Nanobody substitutions against a four-helix bundle copper-binding protein

This site posed a problem of mixed chemistry: a helical face on which exposed leucines and an alanine lay among acidic, basic and neutral polar side chains. A binder had to cover the nonpolar surface without burying nearby charges unpaired. The target was a four-helix bundle copper-binding protein from Halobacillus, and the binder was a 116-residue nanobody. All structures were modeled, so every binding effect is a prediction rather than a measurement.

Target sequence: MKQIDKPTFDKSLLGLTGIHFAKKSMEAYHHAKDIVEKDSPIAKEICQTCAQICHDCVQDLKEMEDNELDEVIEICLANALLCEQLIKSFEN

Starting nanobody: QLQLVESGGGLVQAGGSMRLSCAASGSVRGYLMGWHRQAPGKQRELVAAITSRFTYYDDSVKGRFTISRDNTKNTVYLQMNSLKVEDTAVYYCARRKVGPGERDYWGQGTQVTVSS

Modelled complex:
């Protein structure tokens, strides 16, 4: 039995969705890290916003109720944690 | 009603090794799992965290501690090598919430005591 049971287009859409959220959360963390390295006076607020972006990605992915997205959720959670560690650096 | 149960703590000499386990009554896949510790008189601190493709370690434990997980057993481990007196604490397993309507889950904690 070699027939594909699902349309290739649907798998491509799921792949694009996962890539979108993974990139969004990674870019949020990268931005937060860059802002901290530049000693910006609003760095803590930017890190908080970036952490929220990562959490929003997690929320959106969970609402899709698709366990094939679990690995993407885990990527977003990792980026959220990294943003939060940057925030803690201001609470010395 | 997720339950997290830590085990494996106890007394160990400095330089020794110990392995902690955290058995979850539900899924660890799709979540960030972590180990925290709280020494007497100090705030609880994150020690290590894990997802399927990502691990995080506090600088104080890098190279000495290893976090791992087994999704089929819903269990998370913390291998602690080259233990120091400073590692003495109650160690807690945690599963981080994923949304505003959810809560973090914590185990009861297991005492790790490192003697010189």
């Amino acid at each position: 039995m070699k027939q594909i049971d699902k349309p290739t287009f649907d798998k491509s859409l799921l792949g694009l969705t996962g890539i979108h959220f993974a990139k969004k959360s990674m870019e949020a963390y990268h931005h937060a890290k860059d802002i901290v390295e530049k000693d910006s006076p609003i760095a803590k607020e930017i890190c908080q916003t970036c952490a929220q972006i990562c959490h929003d990605c997690v929320q959106d992915l969970k609402e899709m109720e698709d366990n094939e997205l679990d690995e993407v959720i885990e990527i977003c959670l990792a980026n959220a944690l990294l943003c939060e560690q940057l925030i803690k650096s201001f609470e010395n | 009603q997720l339950q997290l149960v830590e085990s494996g703590g106890g007394l160990v000499q400095a330089g020794g090794s110990m392995r902690l386990s955290c058995a979850a009554s539900g899924s660890v896949r799709g979540y960030l799992m972590g180990w925290h510790r709280q020494a007497p008189g100090k705030q609880r601190e994150l020690v290590a965290a894990i997802t399927s493709r990502f691990t995080y370690y506090d600088d104080s434990v890098k190279g000495r501690f290893t976090i791992s997980r087994d999704n089929t057993k819903n269990t998370v481990y913390l291998q602690m090598n080259s233990l120091k007196v400073e590692d003495t604490a109650v160690y807690y397993c945690a599963r981080r919430k994923v949304g505003p309507g959810e809560r973090d889950y914590w185990g009861q904690g297991t005492q790790v005591t490192v003697s010189s």

Numbering is sequential along each chain and follows no antibody scheme. At the start, binder G30, T51, S52 and framework R69 surrounded target E74. Binder L32, L46, F54 and Y56 covered the target's nonpolar patch of L77, A78, L81 and L82, while binder R29, R53 and R96 paired with target D70, E71 and E84, respectively. Each step was made on the best design so far, called the parent, and compared with it.

Step 1. R to H at position 29 gave a large predicted loss. In the parent, this CDR1 arginine lay against target D70 and formed a salt bridge with it. The variant could not be placed reliably, but histidine, being shorter and mostly neutral, probably could not maintain that pairing.

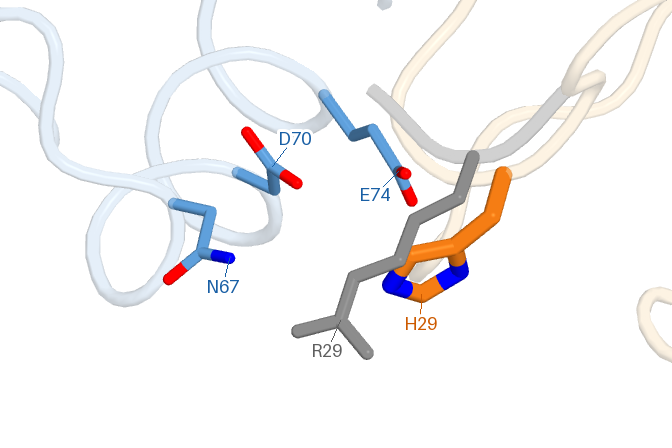
R to H at position 29, with the old side chain in gray, the new one in orange and target N67, D70 and E74 in blue. Here and below, any dashes link polar atoms that lie close in one sampled model; the text counts only contacts that most of the models share.

Step 2. G to Y at position 30, R to K at 53, Y to F at 56 and G to A at 99 sent computed binding sharply down. No dependable pose emerged. Tyrosine may have crowded the spot where binder G30 hydrogen-bonded through its backbone to target E74, and F56 lacked the hydroxyl available for bonding to target Q85. Neither effect was isolated.

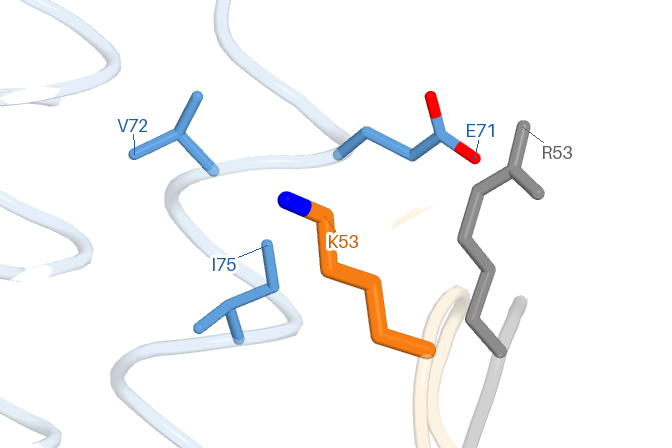
R to K at position 53, near target E71, V72 and I75.

Step 3. T to K at position 51 was strongly disfavored by the calculation. The compact CDR2 threonine had rested against target E74. Although lysine offered a complementary charge, the variant had no convincing placement, suggesting too little room for a long side chain.

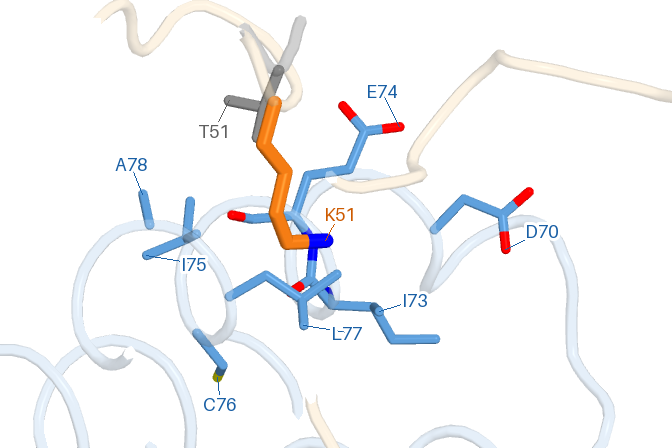
T to K at position 51, with target I73, E74, L77 and A78.

Step 4. F to Y at position 54 was predicted to weaken binding greatly. This CDR2 ring had covered target A78 and L82, whose side chains cannot form hydrogen bonds. The new pose was uncertain, but burying an unpartnered hydroxyl there would plausibly be costly.

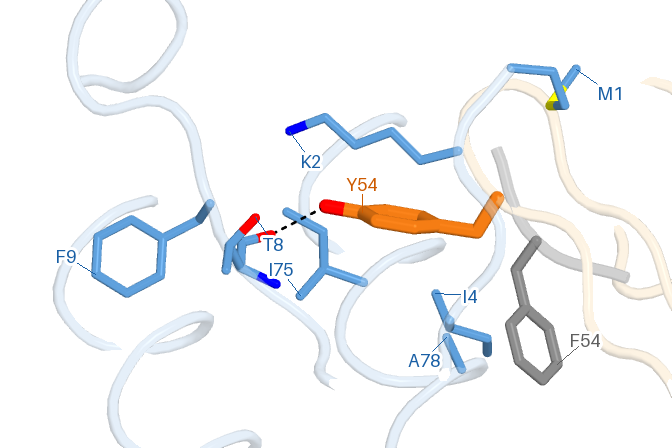
F to Y at position 54, with target residues including F9, I75 and A78.

Step 5. With R to E at position 96, computed binding fell steeply. The CDR3 arginine had hydrogen-bonded to target H55 and formed a salt bridge with E84. Reversing its charge probably turned attraction to E84 into repulsion, though no reliable complex was available to show this.

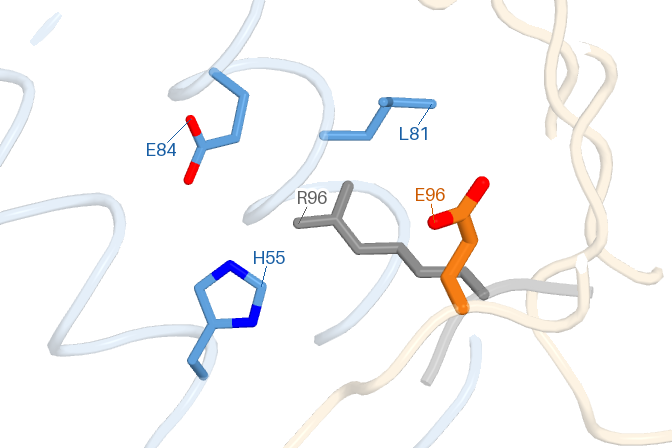
R to E at position 96, with target H55, L81 and E84.

Step 6. G to Y at position 30, S to R at 52, R to Y at 53 and F to H at 54 were together expected to hurt badly. Binder S52 had held target E74 through both backbone and side-chain hydrogen bonds. Bulk at 30 and 52 may have disrupted that close fit, while histidine made the ring facing target A78 and L82 more polar. The geometry remained unresolved.

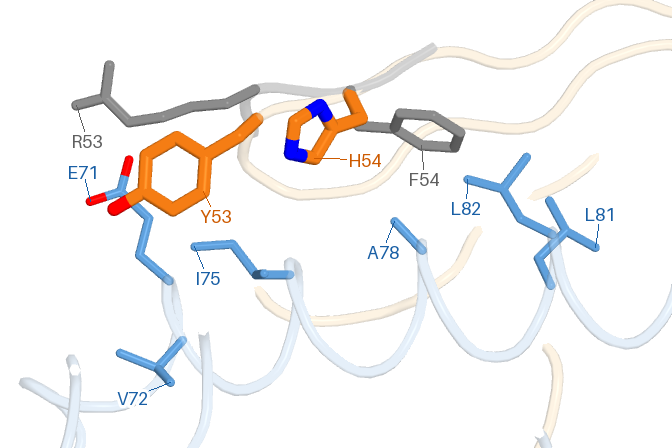
F to H at position 54 and R to Y at 53, near target E71, I75, A78 and L82.

Step 7. G to K at position 30 alone produced a large predicted loss and no trustworthy pose. The CDR1 glycine had reached target E74 with its backbone. As in step 3, adding positive charge near this acid was not enough; the loop may have depended on glycine's small size or unusual backbone freedom.

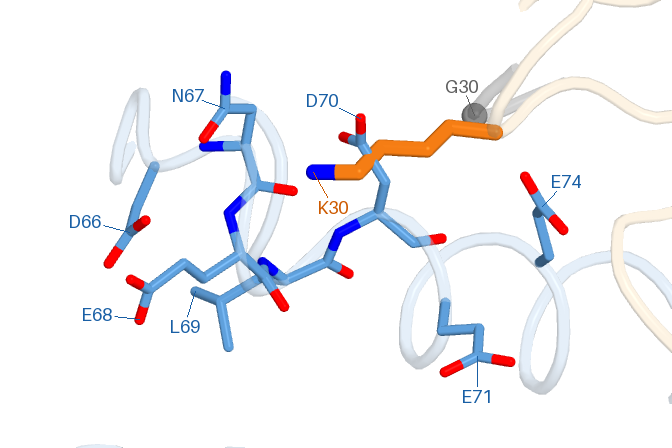
G to K at position 30, near target D70, E71 and E74.

Step 8. The calculation strongly disfavored the combination of G to N at position 30, L to F at 32, F to N at 54 and V to Q at 98. Besides replacing the glycine, it removed the ring over target A78 and L82 and put a polar amide where valine had met target V58 and K62. Lost nonpolar contact was a plausible cause, but the variant could not be confidently positioned.

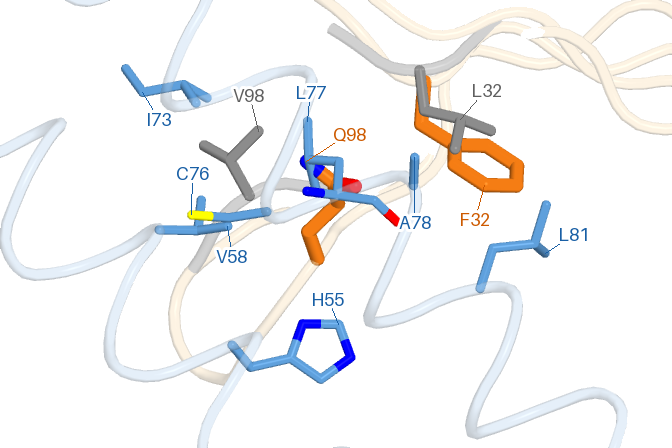
V to Q at position 98 and L to F at 32, with target V58, L77 and L81.

Step 9. G to N at position 30, L to F at 32, T to Y at 51 and K to L at 97 drove computed binding far down. Binder K97 had only grazed target L77, whereas the other substitutions enlarged residues already close against target E74, L77 and L81. Crowding might explain why no credible complex formed in the model.

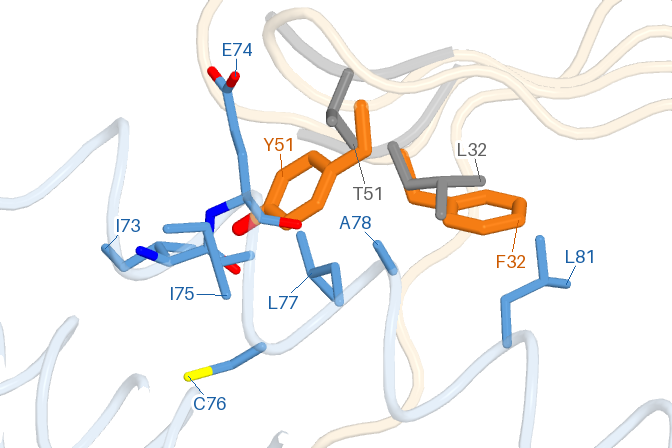
L to F at position 32 and T to Y at 51, with target E74, L77 and L81.

Step 10. R to S at position 53 was predicted to strengthen binding, and this variant became the parent. The CDR2 arginine's salt bridge to target E71 disappeared, and serine merely brushed target I75. However, neighboring binder F54 now reached target L81 as well as A78 and L82. The smaller residue may have let the ring settle onto the nonpolar patch, outweighing a salt bridge that had to compete with water.

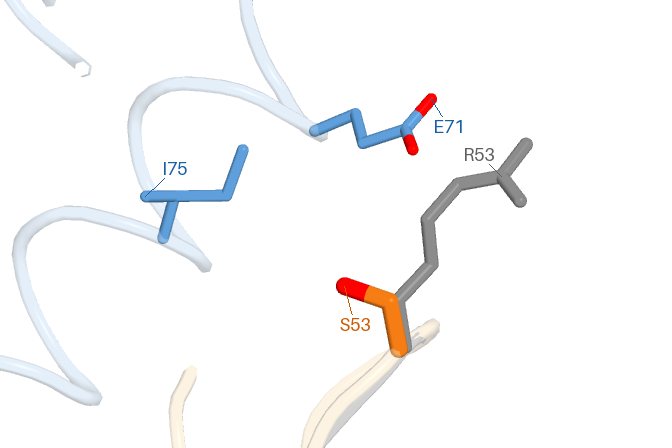
R to S at position 53, with target E71 and I75.

Step 11. R to Y at position 29, Y to R at 31, L to V at 32 and R to L at 96 brought a large predicted loss. The arginines paired with target D70 and E84 were both gone, and valine offered less reach toward target L77 and L81. The new arginine at 31 evidently did not compensate, and the pose was uncertain.

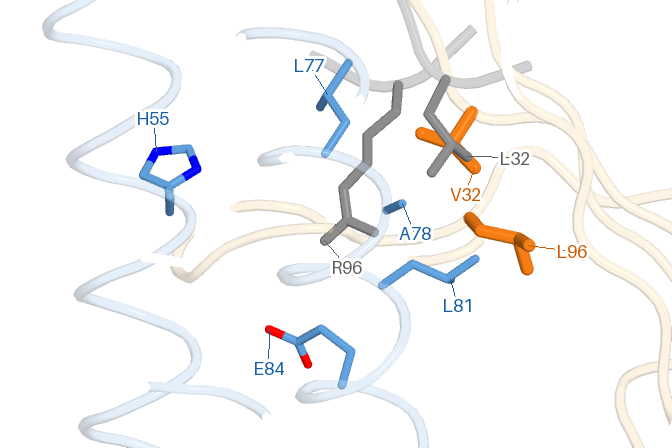
L to V at position 32 and R to L at 96, with target H55, L77, L81 and E84.

Step 12. G to N at position 30, Y to N at 31, S to H at 52 and Y to N at 56 were expected to hurt severely. Binder G30 and S52, hydrogen-bond partners of target E74, were replaced along with the ring covering target L81 and Q85. Either disturbance could have contributed to the lack of a dependable pose.

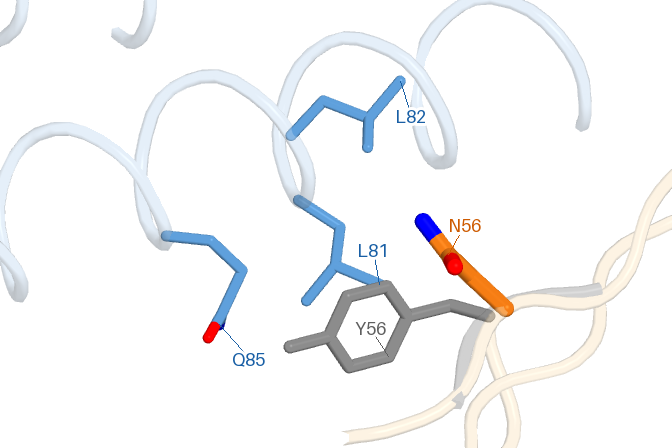
Y to N at position 56, near target L81, L82 and Q85.

Step 13. R to L at position 96 lowered computed binding. Leucine made no lasting target contact, forfeiting the hydrogen bond to H55 and the salt bridge to E84. Binder V98 gained a backbone hydrogen bond to target H55, which did not make up the difference. With step 5, this suggested that the position needed a long, positively charged side chain.

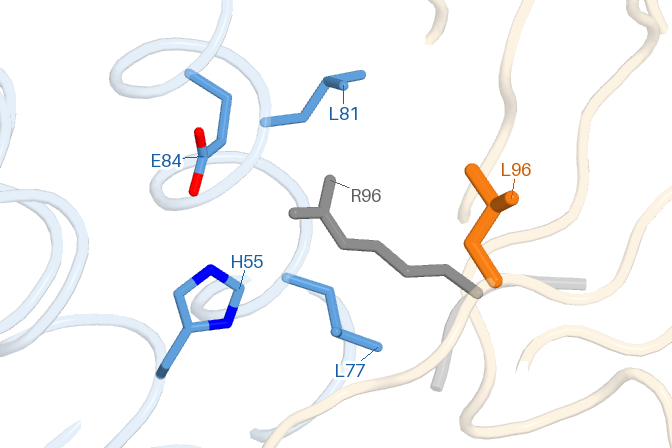
R to L at position 96, with target H55, L77, L81 and E84.

Step 14. V to I at position 28, Y to W at 56, K to G at 97 and V to D at 98 gave a large predicted gain, and all were carried into the new parent. Binder V98 had lain against target K62 and L77. Aspartate instead contacted target V58 and K62, formed a salt bridge with K62, hydrogen-bonded to Q59 and used its backbone to bond to H55. Binder P100 also came to rest on H55. An acid appeared well matched to this basic and polar corner, and G97, which made no steady contact, may have helped CDR3 bend toward it. Binder W56 still covered target L81 and Q85 but lost tyrosine's hydrogen bond, while I28 only skimmed target E74. The new contacts clustered around D98, but no substitution was tested alone.

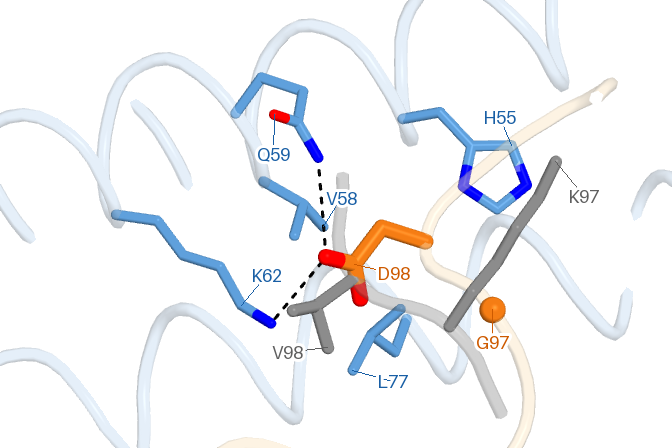
V to D at position 98 and K to G at 97, with target H55, V58, Q59, K62 and L77.

Step 15. After L to N at position 32, S to K at 52, F to M at 54 and D to S at 98, computed binding dropped sharply. These substitutions altered the cover over the target's leucines, removed the hydroxyl that bonded to E74 and took away the charge facing K62. With several regions changed and no reliable pose, the cause could not be narrowed down.

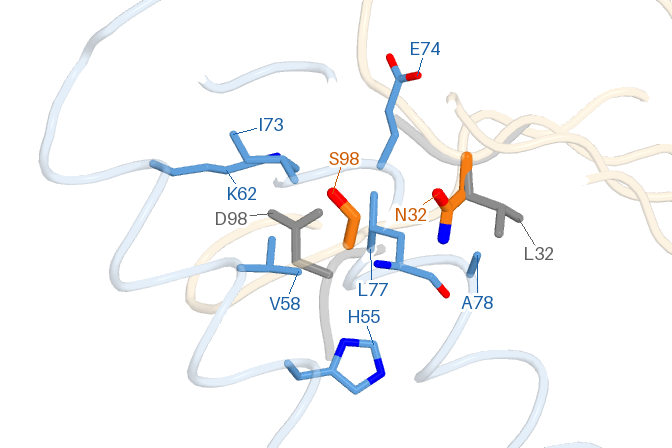
D to S at position 98 and L to N at 32, with target H55, V58, K62 and L77.

Step 16. R to Y at position 29, Y to R at 31, R to G at 96 and G to R at 99 were heavily disfavored by the calculation. Net charge was unchanged, but the arginines serving target D70 and E84 were lost, and binder G99, whose backbone now bonded to target H55, became bulky. The complex was poorly defined, suggesting that where charges sat mattered beyond their sum.

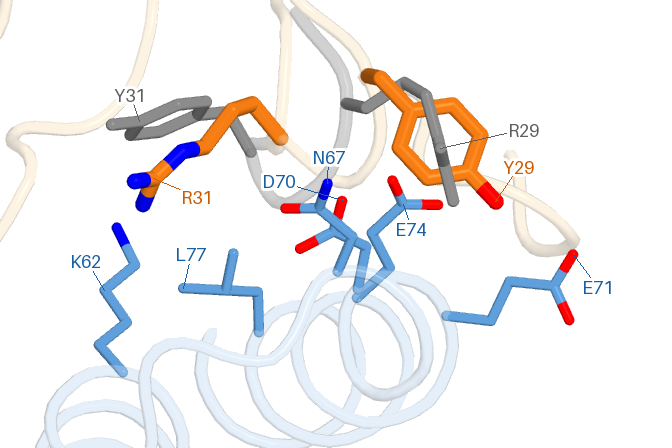
R to Y at position 29 and Y to R at 31, near target K62, D70, E74 and L77.

Step 17. R to T at position 29, S to P at 52, W to F at 56 and D to V at 98 were predicted to weaken binding greatly. Proline has neither a hydroxyl nor a backbone NH, so it could not donate serine's hydrogen bonds to target E74. The charged partners of target D70 and K62 were also removed, which probably added to the loss of a reliable pose.

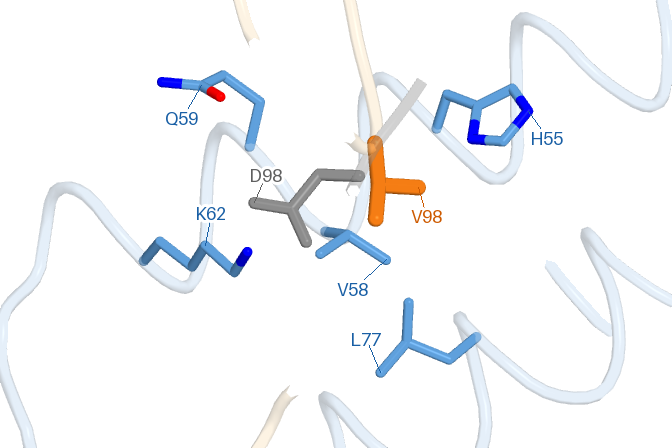
D to V at position 98, with target H55, V58, Q59 and K62.

Step 18. R to D at position 29, S to R at 53, W to F at 56 and D to V at 98 led to a large predicted loss, with no convincing placement. Aspartate at 29 probably repelled target D70, and valine could not pair with target K62. The set also reversed step 10 and shrank the ring over target L81 and Q85.

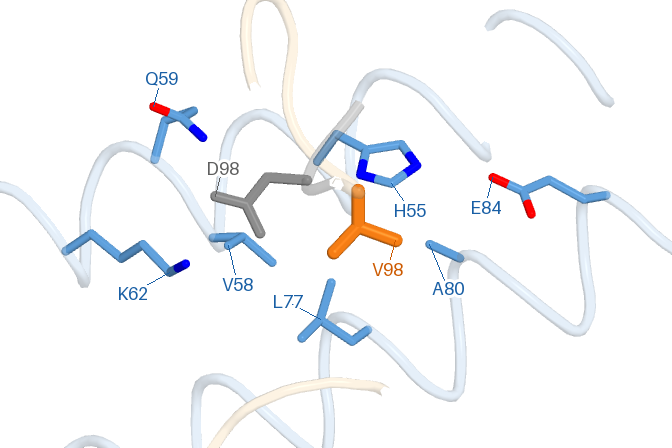
D to V at position 98, with target residues including V58, Q59, K62 and L77.

Step 19. R to Y at position 29, on its own, was expected to hurt. Tyrosine made no steady contact where arginine had paired with target D70. The pose shifted, and binder P100 in CDR3 lost its contact with target H55, suggesting that the CDR1 salt bridge helped orient the whole nanobody.

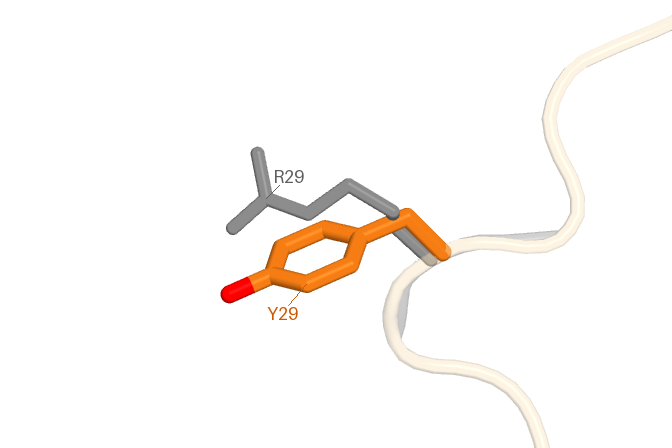
R to Y at position 29, with the old binder laid onto the new pose.

The best design was the step 14 variant, which differed from the start by I28, S53, W56, G97 and D98. Its predicted binding was far better than that of the start, and its interface was modeled with moderate confidence.

Final nanobody: QLQLVESGGGLVQAGGSMRLSCAASGSIRGYLMGWHRQAPGKQRELVAAITSSFTWYDDSVKGRFTISRDNTKNTVYLQMNSLKVEDTAVYYCARRGDGPGERDYWGQGTQVTVSS

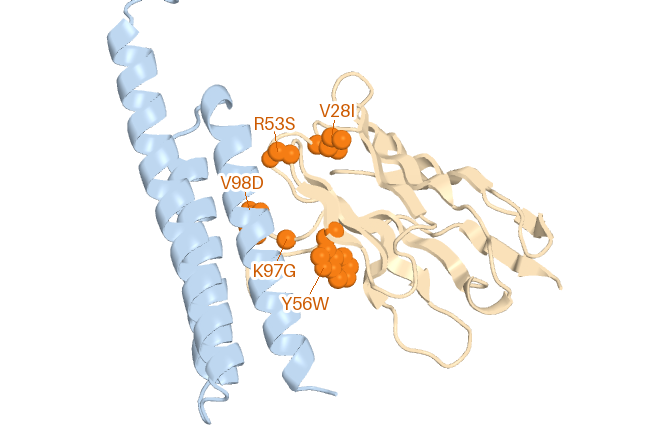
The final complex, with the target in pale blue, the binder in pale orange and side chains that differ from the start as orange spheres.

The predictions favored a close fit around target E74, supplied by small binder residues G30, T51 and S52 and a salt bridge from R69. Over target L77, A78, L81 and L82, they favored nonpolar cover from binder L32, L46, F54 and an aromatic residue at 56, with a small serine at 53. Framework L46 and R69 were never varied, and positions 32, 52 and 56 changed only in combinations, so their preferences were less certain.

Around that core, the favored design placed binder R29 against target D70, R96 against E84 and D98 against K62 and Q59, with the CDR3 backbone and P100 meeting target H55. Single substitutions supported both arginines, while the case for D98 rested on its contacts and on grouped changes. The calculations argued against bulk beside target E74, even when positively charged, against a hydroxyl on binder F54, and against neutral or acidic replacements at 29 and 96. Not every salt bridge was worth keeping: the design without the one to target E71 was predicted to bind better.